# Nanobody design against FAM72A

Target, protein FAM72A: MSTSNFKNKCVTQVNCIYCDSLLCTRGMKAVLLADTEIELFSTDMPPNRTVDFVAGCYSTESCKCKLRDIACLKCGNVVGYHVVAPCKPCLLSCNNGHFWMFNSEAVSTINRLDASGLNLLLWGDLPELEGSEDESPDSLSDEEYLR

Starting binder, a 126-residue nanobody: QVQLQESGGGLVQAGGSLRLSCAASGNTDSISWTGWYRQAPGKERELVASIFSSGNTNYADSVKGRFTISRDNAKNTVYLQMNSLKPEDTAVYYCAARRYTGGLLNYLLRRRRLYWGQGTQVTVSS

The predicted pose of the binder on its target:
């Protein structure tokens, strides 16, 4: 397992670009593994009653991960996707372990500040969500590569 | 394609109730989101309520507690029950729906396409 430097990434607030509804307060900037020109914001928890699933499941061309699109609960515009069932190769590869993705073109973001209001909030400042010892998928780049 | 037909508008006294209907026809099996918008004279069209096929709903603050959106999947119809109506609710009400085709194209290029009804007038007299 590799040690991650994701702890230095900013925590972002993610809003729907179409209606400005708050979607998520725990965003992490990332890029799509299959196409690094596609920027995403990933999160480690299901968005709290801000999105809903639309359409059926599909697979990517690059792997057999089972995905499902998510839409803004208010306006219905598609804002990203959920990795419903990662395929075994993708589960074994290094990434940040996030399964909820927002497309950067469908959202607006703001880097969050810490409690002092003076510094950016970093992922390393957040408590661990569930008991996991291995949190460091890729230490060679600050960019997160997602499925 | 999808066609949407609103009905149920009319004139009502303040404090009264109306139920709007939005019947969908055509290629309706991939519609997962339906919304009611309204537009008063001189104002921008605003989203009033929305519903997903899952049953999850959203309401504008101005109508919370007074309006209820619901759906009847068997009839491909979405309803807006409007109670405790106020003169400020006077507007043309429009039904809108989104089709969701899976895969990359829906994801990147066409996710904001709306199908619109013709609108139905609601007038609330004081």
């Amino acid at each position: 397992m590799s040690t991650s430097n994701f702890k230095n990434k900013c925590v972002t607030q993610v809003n729907c670009i179409y209606c400005d509804s708050l979607l998520c307060t725990r965003g992490m900037k990332a890029v799509l593994l299959a196409d690094t020109e596609i920027e995403l914001f990933s999160t480690d928890m299901p968005p709290n009653r801000t999105v809903d699933f639309v359409a059926g499941c599909y697979s990517t061309e690059s792997c057999k991960c089972k995905l499902r699109d998510i839409a803004c609960l208010k306006c219905g515009n598609v804002v990203g996707y959920h990795v419903v069932a990662p395929c075994k190769p993708c589960l074994l590869s290094c990434n940040n372990g996030h399964f909820w993705m927002f497309n950067s073109e469908a959202v607006s973001t703001i880097n969050r500040l810490d409690a002092s209001g003076l510094n950016l909030l970093l992922w390393g400042d957040l408590p661990e969500l569930e008991g996991s010892e291995d949190e460091s998928p890729d230490s060679l780049s600050d960019e997160e590569y997602l499925r | 394609q999808v066609q949407l037909q609103e009905s149920g508008g009319g004139l009502v006294q303040a404090g009264g109730s109306l139920r709007l209907s939005c019947a969908a026809s055509g290629n309706t099996d991939s519609i997962s989101w339906t919304g009611w918008y309204r537009q008063a004279p001189g104002k921008e069209r605003e989203l009033v309520a929305s519903i997903f096929s899952s049953g999850n709903t959203n309401y504008a603050d101005s109508v919370k507690g007074r309006f209820t959106i619901s759906r009847d999947n068997a009839k491909n119809t979405v309803y807006l029950q409007m109670n405790s109506l106020k003169p400020e609710d006077t507007a043309v009400y429009y039904c809108a729906a989104r089709r969701y085709t899976g895969g990359l194209l829906n994801y990147l290029l066409r996710r904001r396409r709306l199908y619109w009804g013709q609108g139905t007038q609601v007038t609330v007299s004081s």

The site centers on the target's loop from L73 to V78, flanked by strand residues such as D52, A71, C72 and G80 and by the loop carrying V54. At the start, the binder's W33, S50 and R98 hydrogen-bond to the backbone of the central loop, CDR2 sits around target D52, and CDR3 covers target V78. Numbering is sequential along each chain, with no antibody scheme applied.

All structures and binding effects here are computed, not measured. Each trial is compared with the template, meaning the best design so far.

## N58->Y

Variant N58->Y gives a gain in predicted affinity. In CDR2, N58 rests against target K74. The tyrosine keeps that contact, and binder S50 adds a hydrogen bond to the backbone of target L73. An aromatic ring probably makes a better partner for the lysine's long aliphatic stem. The variant becomes the template.

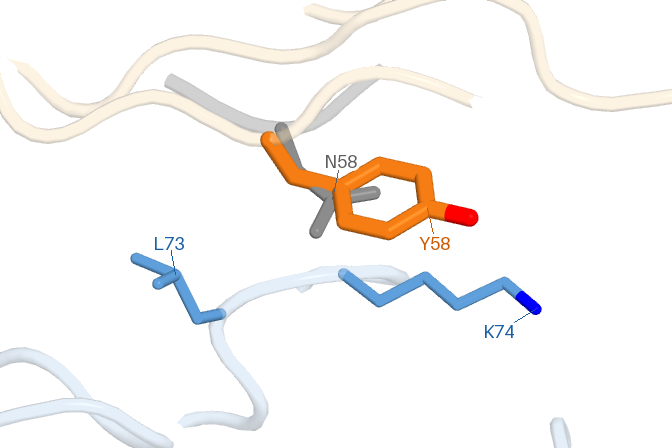
N58->Y beside target L73 and K74, with the old side chain gray, the new one orange and target residues blue, as in all close-ups. The close-ups each come from a single predicted structure, whose polar contacts are dashed; a bond that most other predictions lack is treated as absent in the text.

## F52->Y + S54->E + L105->W

F52->Y + S54->E + L105->W against the template: a large advantage to the template in predicted binding. In CDR2, F52 lies on target D52, V54 and A71 to L73, and S54 hydrogen-bonds to D52. In CDR3, L105 touches target Y81. The variant has no reliable pose. Glutamate near an aspartate and the added bulk are both plausible problems, but the trial cannot separate them.

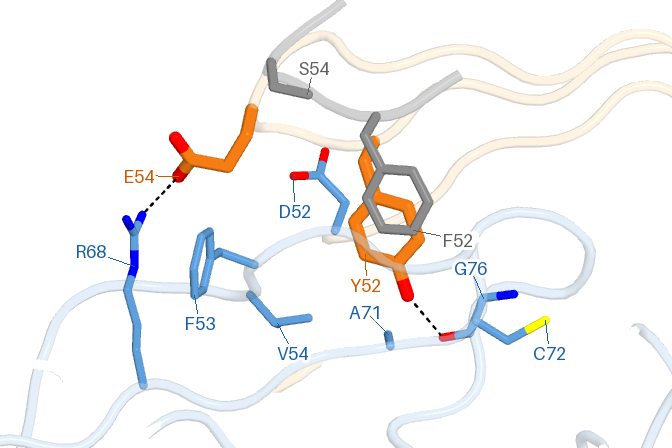
F52->Y and S54->E near target D52, V54, A71 and C72.

## T57->R + Y100->N + L104->I

The T57->R + Y100->N + L104->I variant shows greatly reduced predicted binding. Binder T57 and L104 only graze the target, whereas Y100 in CDR3 covers target V54 and V78 and hydrogen-bonds to the G76 backbone. No dependable complex emerges. Y100 has the most contact to lose, which makes it a suspect without proving it the cause.

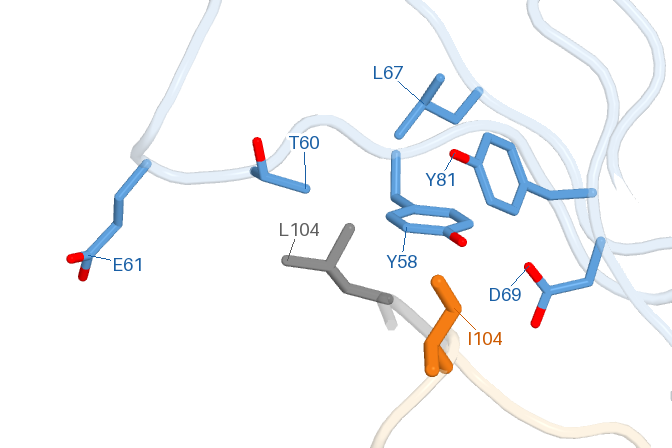
L104->I near target Y58, E61, L67 and D69.

## R112->P

Variant R112->P raises predicted affinity. This CDR3 arginine hardly reaches target N77, while proline sits against both N77 and V78. Binder R111 also gains a hydrogen bond to N77, and L105 reaches target L32. Proline may help by stiffening the loop as well as by offering a compact nonpolar surface. The change is carried forward.

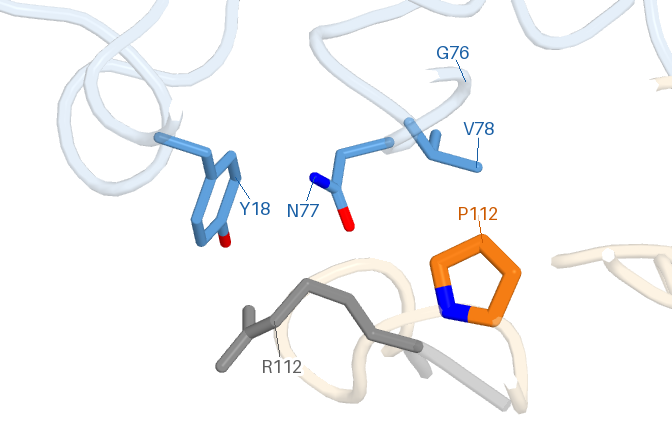
R112->P beside target N77 and V78.

## Y100->N

Y100->N alone against the template: predicted binding strongly favors the template. Asparagine keeps the contact with target V54 but loses V78 and the hydrogen bond to the G76 backbone. It seems too short and polar to bridge the two valines, a job this template appears to need.

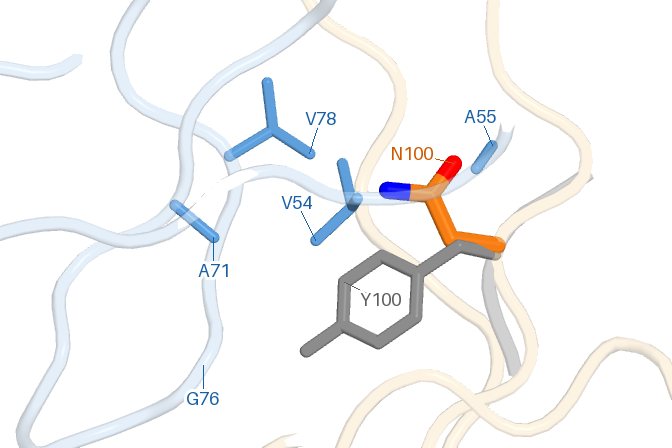
Y100->N among target V54, G76 and V78.

## L105->I

The L105->I variant shows essentially unchanged predicted binding. The CDR3 leucine touches target L32, L67 and Y81, and isoleucine holds no lasting contact. The contacts do not explain the tie, unless this patch contributes little. Leucine stays.

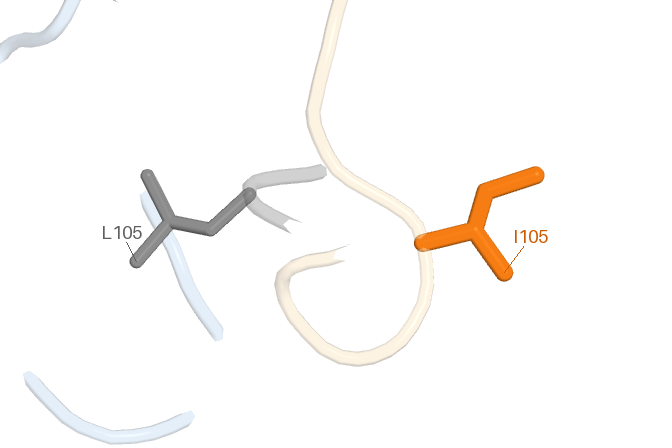
L105->I, with the old binder laid onto the new pose and no target residue close enough to draw.

## S32->Y + R99->K + G103->N

Variant S32->Y + R99->K + G103->N brings a predicted affinity gain. In CDR1, S32 only brushes target V54 and A55, whereas tyrosine lies on V54 and G76 and hydrogen-bonds to the G76 backbone. In CDR3, neither residue at 99 holds a contact, and position 103 trades a backbone hydrogen bond with target D69 for packing on target Y58.

Neighbors adjust too. Binder Y100 gives up G76 and V78 and gains A55, L104 picks up V78, and F52 leaves V54. Y32 seems to take over part of Y100's role, though the gain belongs to the three changes together. All three enter the template.

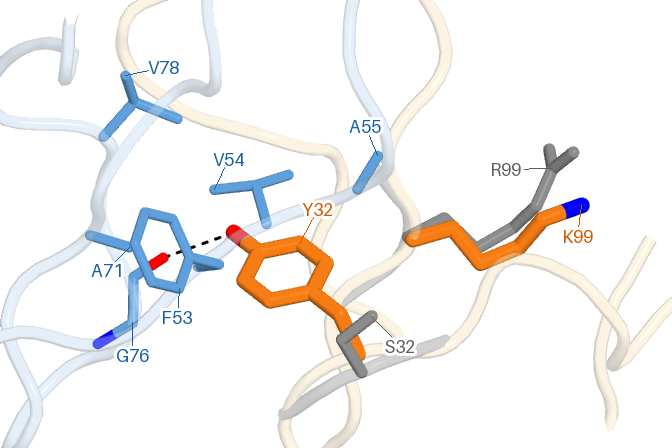
S32->Y and R99->K, with target V54, A55, G76 and V78.

## L109->I

L109->I against the template: a tie in predicted binding. Both isomers barely reach target V78 from CDR3, so their branching has little to act on. The template stands.

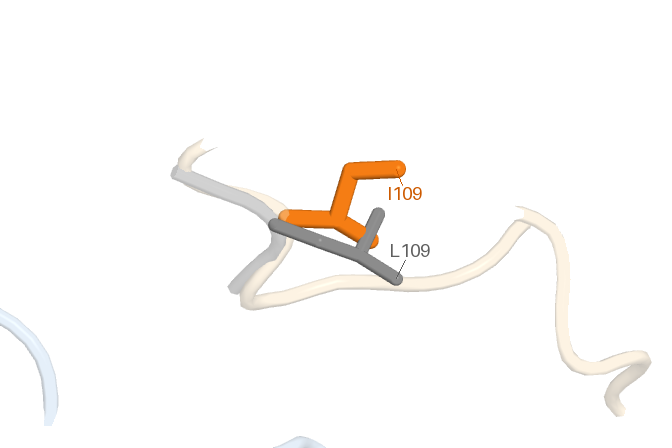
L109->I, with no target residue close enough to draw.

## T57->V

The T57->V variant binds about as well as the template in the prediction. Both side chains only skim target L73, so replacing a hydroxyl with a methyl at this edge of CDR2 alters little. Threonine stays.

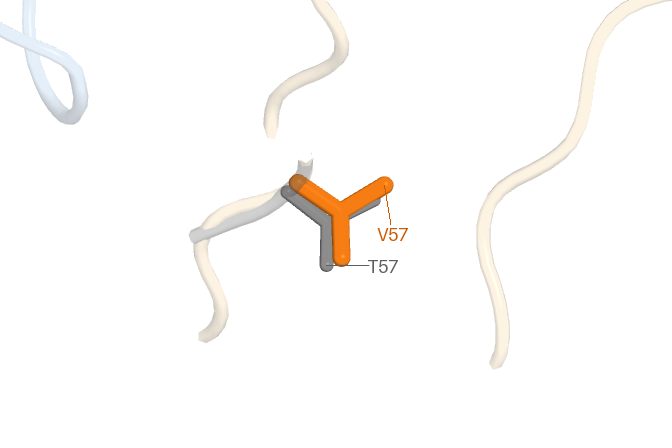
T57->V, with no target residue near enough to show.

## F52->M + S54->Y + R111->M

Variant F52->M + S54->Y + R111->M reaches parity in predicted affinity. M52 keeps the phenylalanine's contacts except target C72. Y54 exchanges the hydrogen bond to target D52 for packing on F53, A55 and R68. M111 still touches target Y18 but cannot bond to N77. Nearby hydrogen bonds rearrange, with binder W33 switching from the backbone of target K74 to that of L73. Gains and losses may cancel, and the changes are not kept.

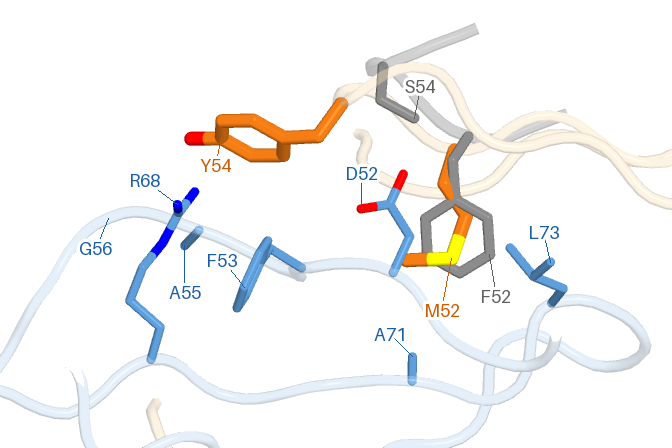
F52->M and S54->Y among target D52, F53, R68, A71 and L73.

## Y100->A

Y100->A against the template: predicted binding is about level. The tyrosine now rests on target V54 and A55, which alanine scarcely reaches. The contrast with Y100->N may reflect the newer template, where Y32 covers V54 and G76 and L104 covers V78. The substitutions also differ, so this remains an inference. Y100 stays.

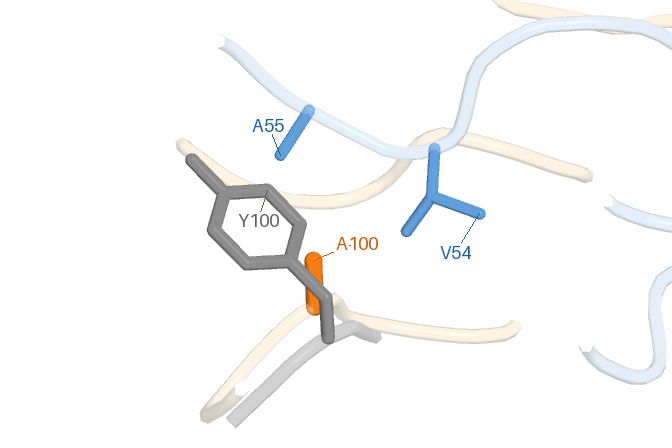
Y100->A beside target V54 and A55.

## W33->F + N103->G + R111->G

The W33->F + N103->G + R111->G variant shows reduced predicted binding. In CDR1, phenylalanine still lies along target K74 to G76, but lacks the indole NH that bonds to the K74 backbone. G103 loses target Y58, and G111 loses Y18 and N77. Binder Y107 gains contacts with N77 and V78, apparently too little to compensate. Any of these losses could contribute, as could a more flexible CDR3.

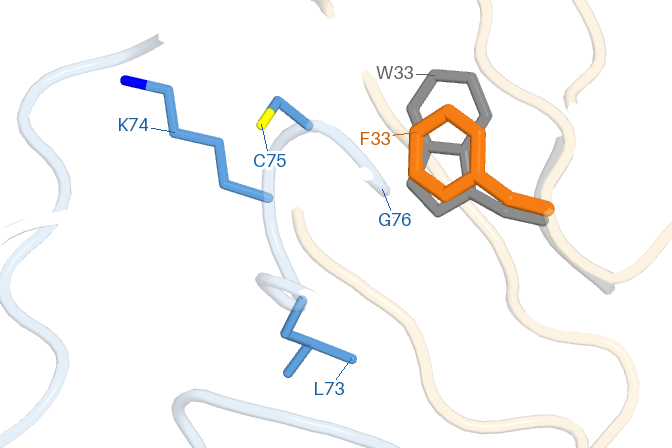
W33->F along target L73 to G76.

## Y32->F

Variant Y32->F leaves predicted affinity at parity. Phenylalanine keeps the packing on target V54 and G76 and drops the hydrogen bond to the G76 backbone. Whatever this position contributes therefore seems to come from the ring rather than the hydroxyl. The template keeps tyrosine.

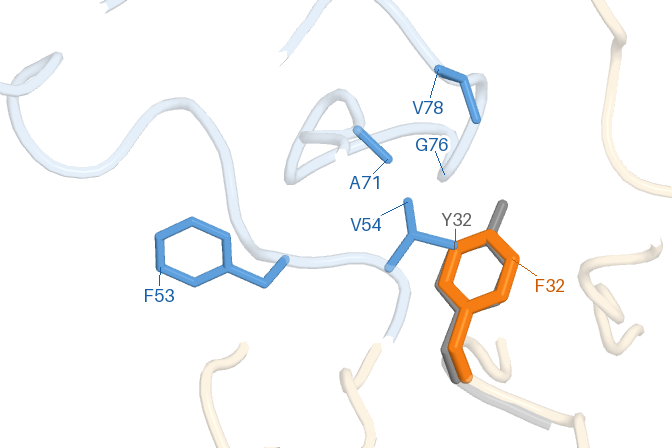
Y32->F beside target V54 and G76.

## F52->D

F52->D against the template: a wide predicted margin for the template. The ring's packing on target D52 and A71 to L73 disappears, and the new carboxylate sits close to that of target D52. Binder N56 and Y58 also lose contacts. Lost nonpolar cover and charge repulsion probably both count.

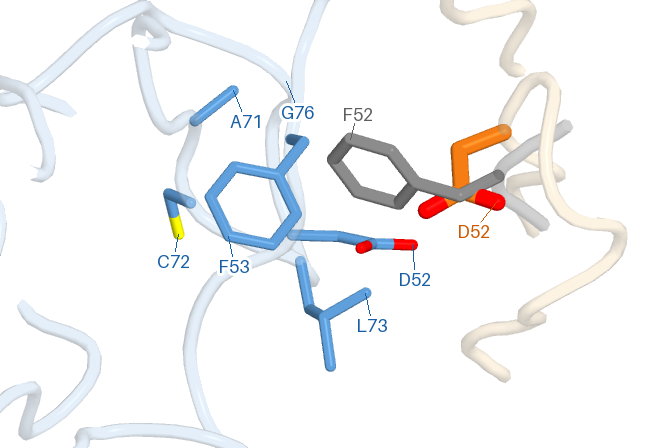
F52->D facing target D52, A71, C72 and L73.

## S50->K + Y58->K + L105->V

The S50->K + Y58->K + L105->V variant shows sharply reduced predicted binding. In the template, binder S50 bonds to the backbone of target L73 and K74, binder Y58 lies against both, and L105 touches target T60 and Y81. The variant finds no trustworthy pose. Two new lysines near target K74 could crowd and repel it, although no change is isolated.

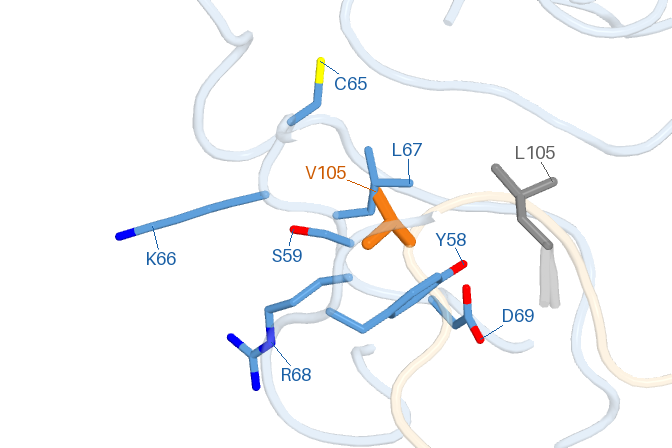
L105->V, with the variant laid onto the earlier design's pose, near target Y58, S59 and L67.

## F52->Y

Variant F52->Y, now alone, gives a loss in predicted affinity. Tyrosine retains all of the phenylalanine's contacts and adds hydrogen bonds to the backbone of target A71 and C72, so the contacts do not explain the loss. Burying the hydroxyl may cost more than those bonds return.

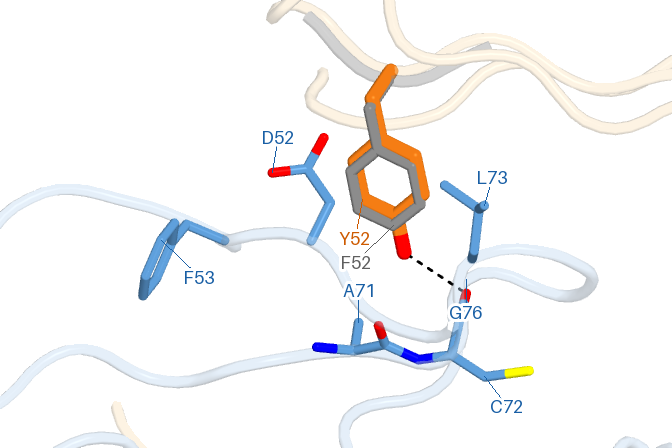
F52->Y against target D52, A71, C72 and L73.

## S50->T + F52->L + S54->D

S50->T + F52->L + S54->D against the template: advantage to the template in predicted binding. T50 keeps the bond to the backbone of target L73 but not K74, and binder W33 loses K74 as well. L52 no longer reaches target A71 or C72. D54 forms a salt bridge with target R68 but sits near the like charge of D52. A looser hold on the central loop and that repulsion may share the blame.

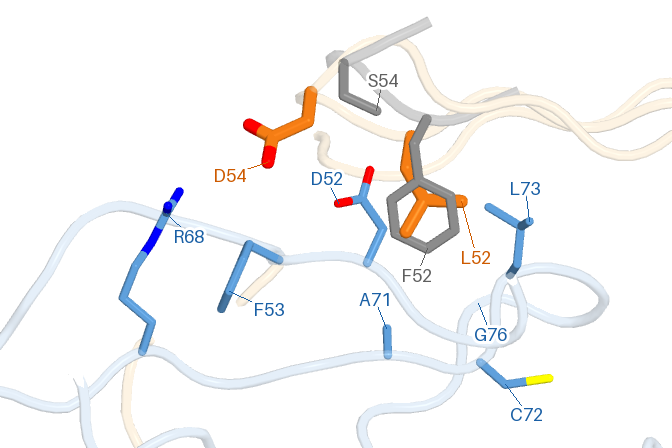
F52->L and S54->D among target D52, R68, A71 and L73.

## W33->M + S50->L + R110->L

The W33->M + S50->L + R110->L variant shows weaker predicted binding. M33 only grazes target C75 and G76, and L50 touches K74, but neither makes the backbone hydrogen bonds of the residue it replaces. In CDR3, L110 keeps the main-chain pairing with target V78 and loses the salt bridge to E105. Binder F52 also slips off A71 and C72. Nonpolar side chains seem poor substitutes for these polar contacts, though their separate costs are unknown.

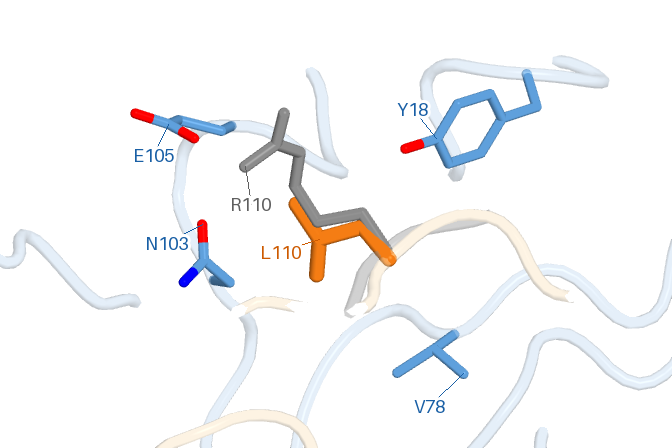
R110->L near target V78 and E105.

## The best design

The best design carries S32->Y + N58->Y + R99->K + G103->N + R112->P. Its modelled interface is confident, and its predicted binding is far better than the starting nanobody's.

Final sequence: QVQLQESGGGLVQAGGSLRLSCAASGNTDSIYWTGWYRQAPGKERELVASIFSSGNTYYADSVKGRFTISRDNAKNTVYLQMNSLKPEDTAVYYCAARKYTGNLLNYLLRRPRLYWGQGTQVTVSS

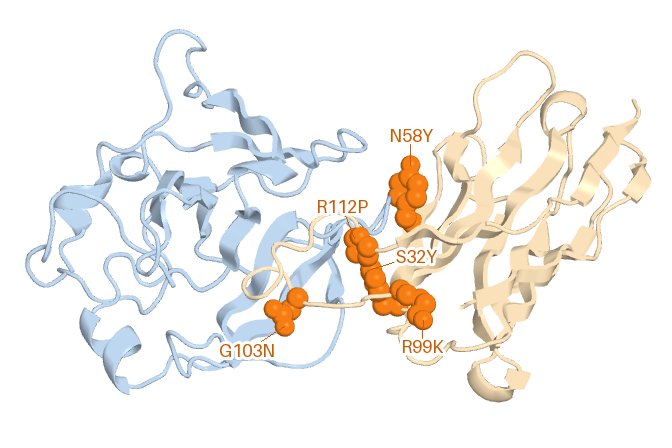
The whole final complex, with the target pale blue, the binder pale orange and side chains that differ from the start as orange spheres.

## What the target wants

The predictions favor a binder that hydrogen-bonds to the exposed backbone of target L73 to G76 and packs around it. Binder W33, S50 and R98 supply such bonds. Every variant replacing W33 or S50 fares worse, always alongside other changes, and R98 is untested.

Packing favors phenylalanine at binder 52 over target A71 to L73, with methionine tolerated in one combination. It also favors tyrosine at 58 against target K74, proline at 112 against V78, and an aromatic ring near V54 and G76. With that ring at 32, position 100 tolerates alanine. Neutral S54 and N56 suit target D52, and R110 pairs with target E105. Conservative swaps at binder 57, 105 and 109 make little predicted difference.

The predictions disfavor aspartate or tyrosine at 52, and asparagine at 100 while 32 is still serine. Less directly, they warn against acidic side chains near target D52, lysines near target K74, and giving up hydrogen bonds to the central loop's backbone without replacing them.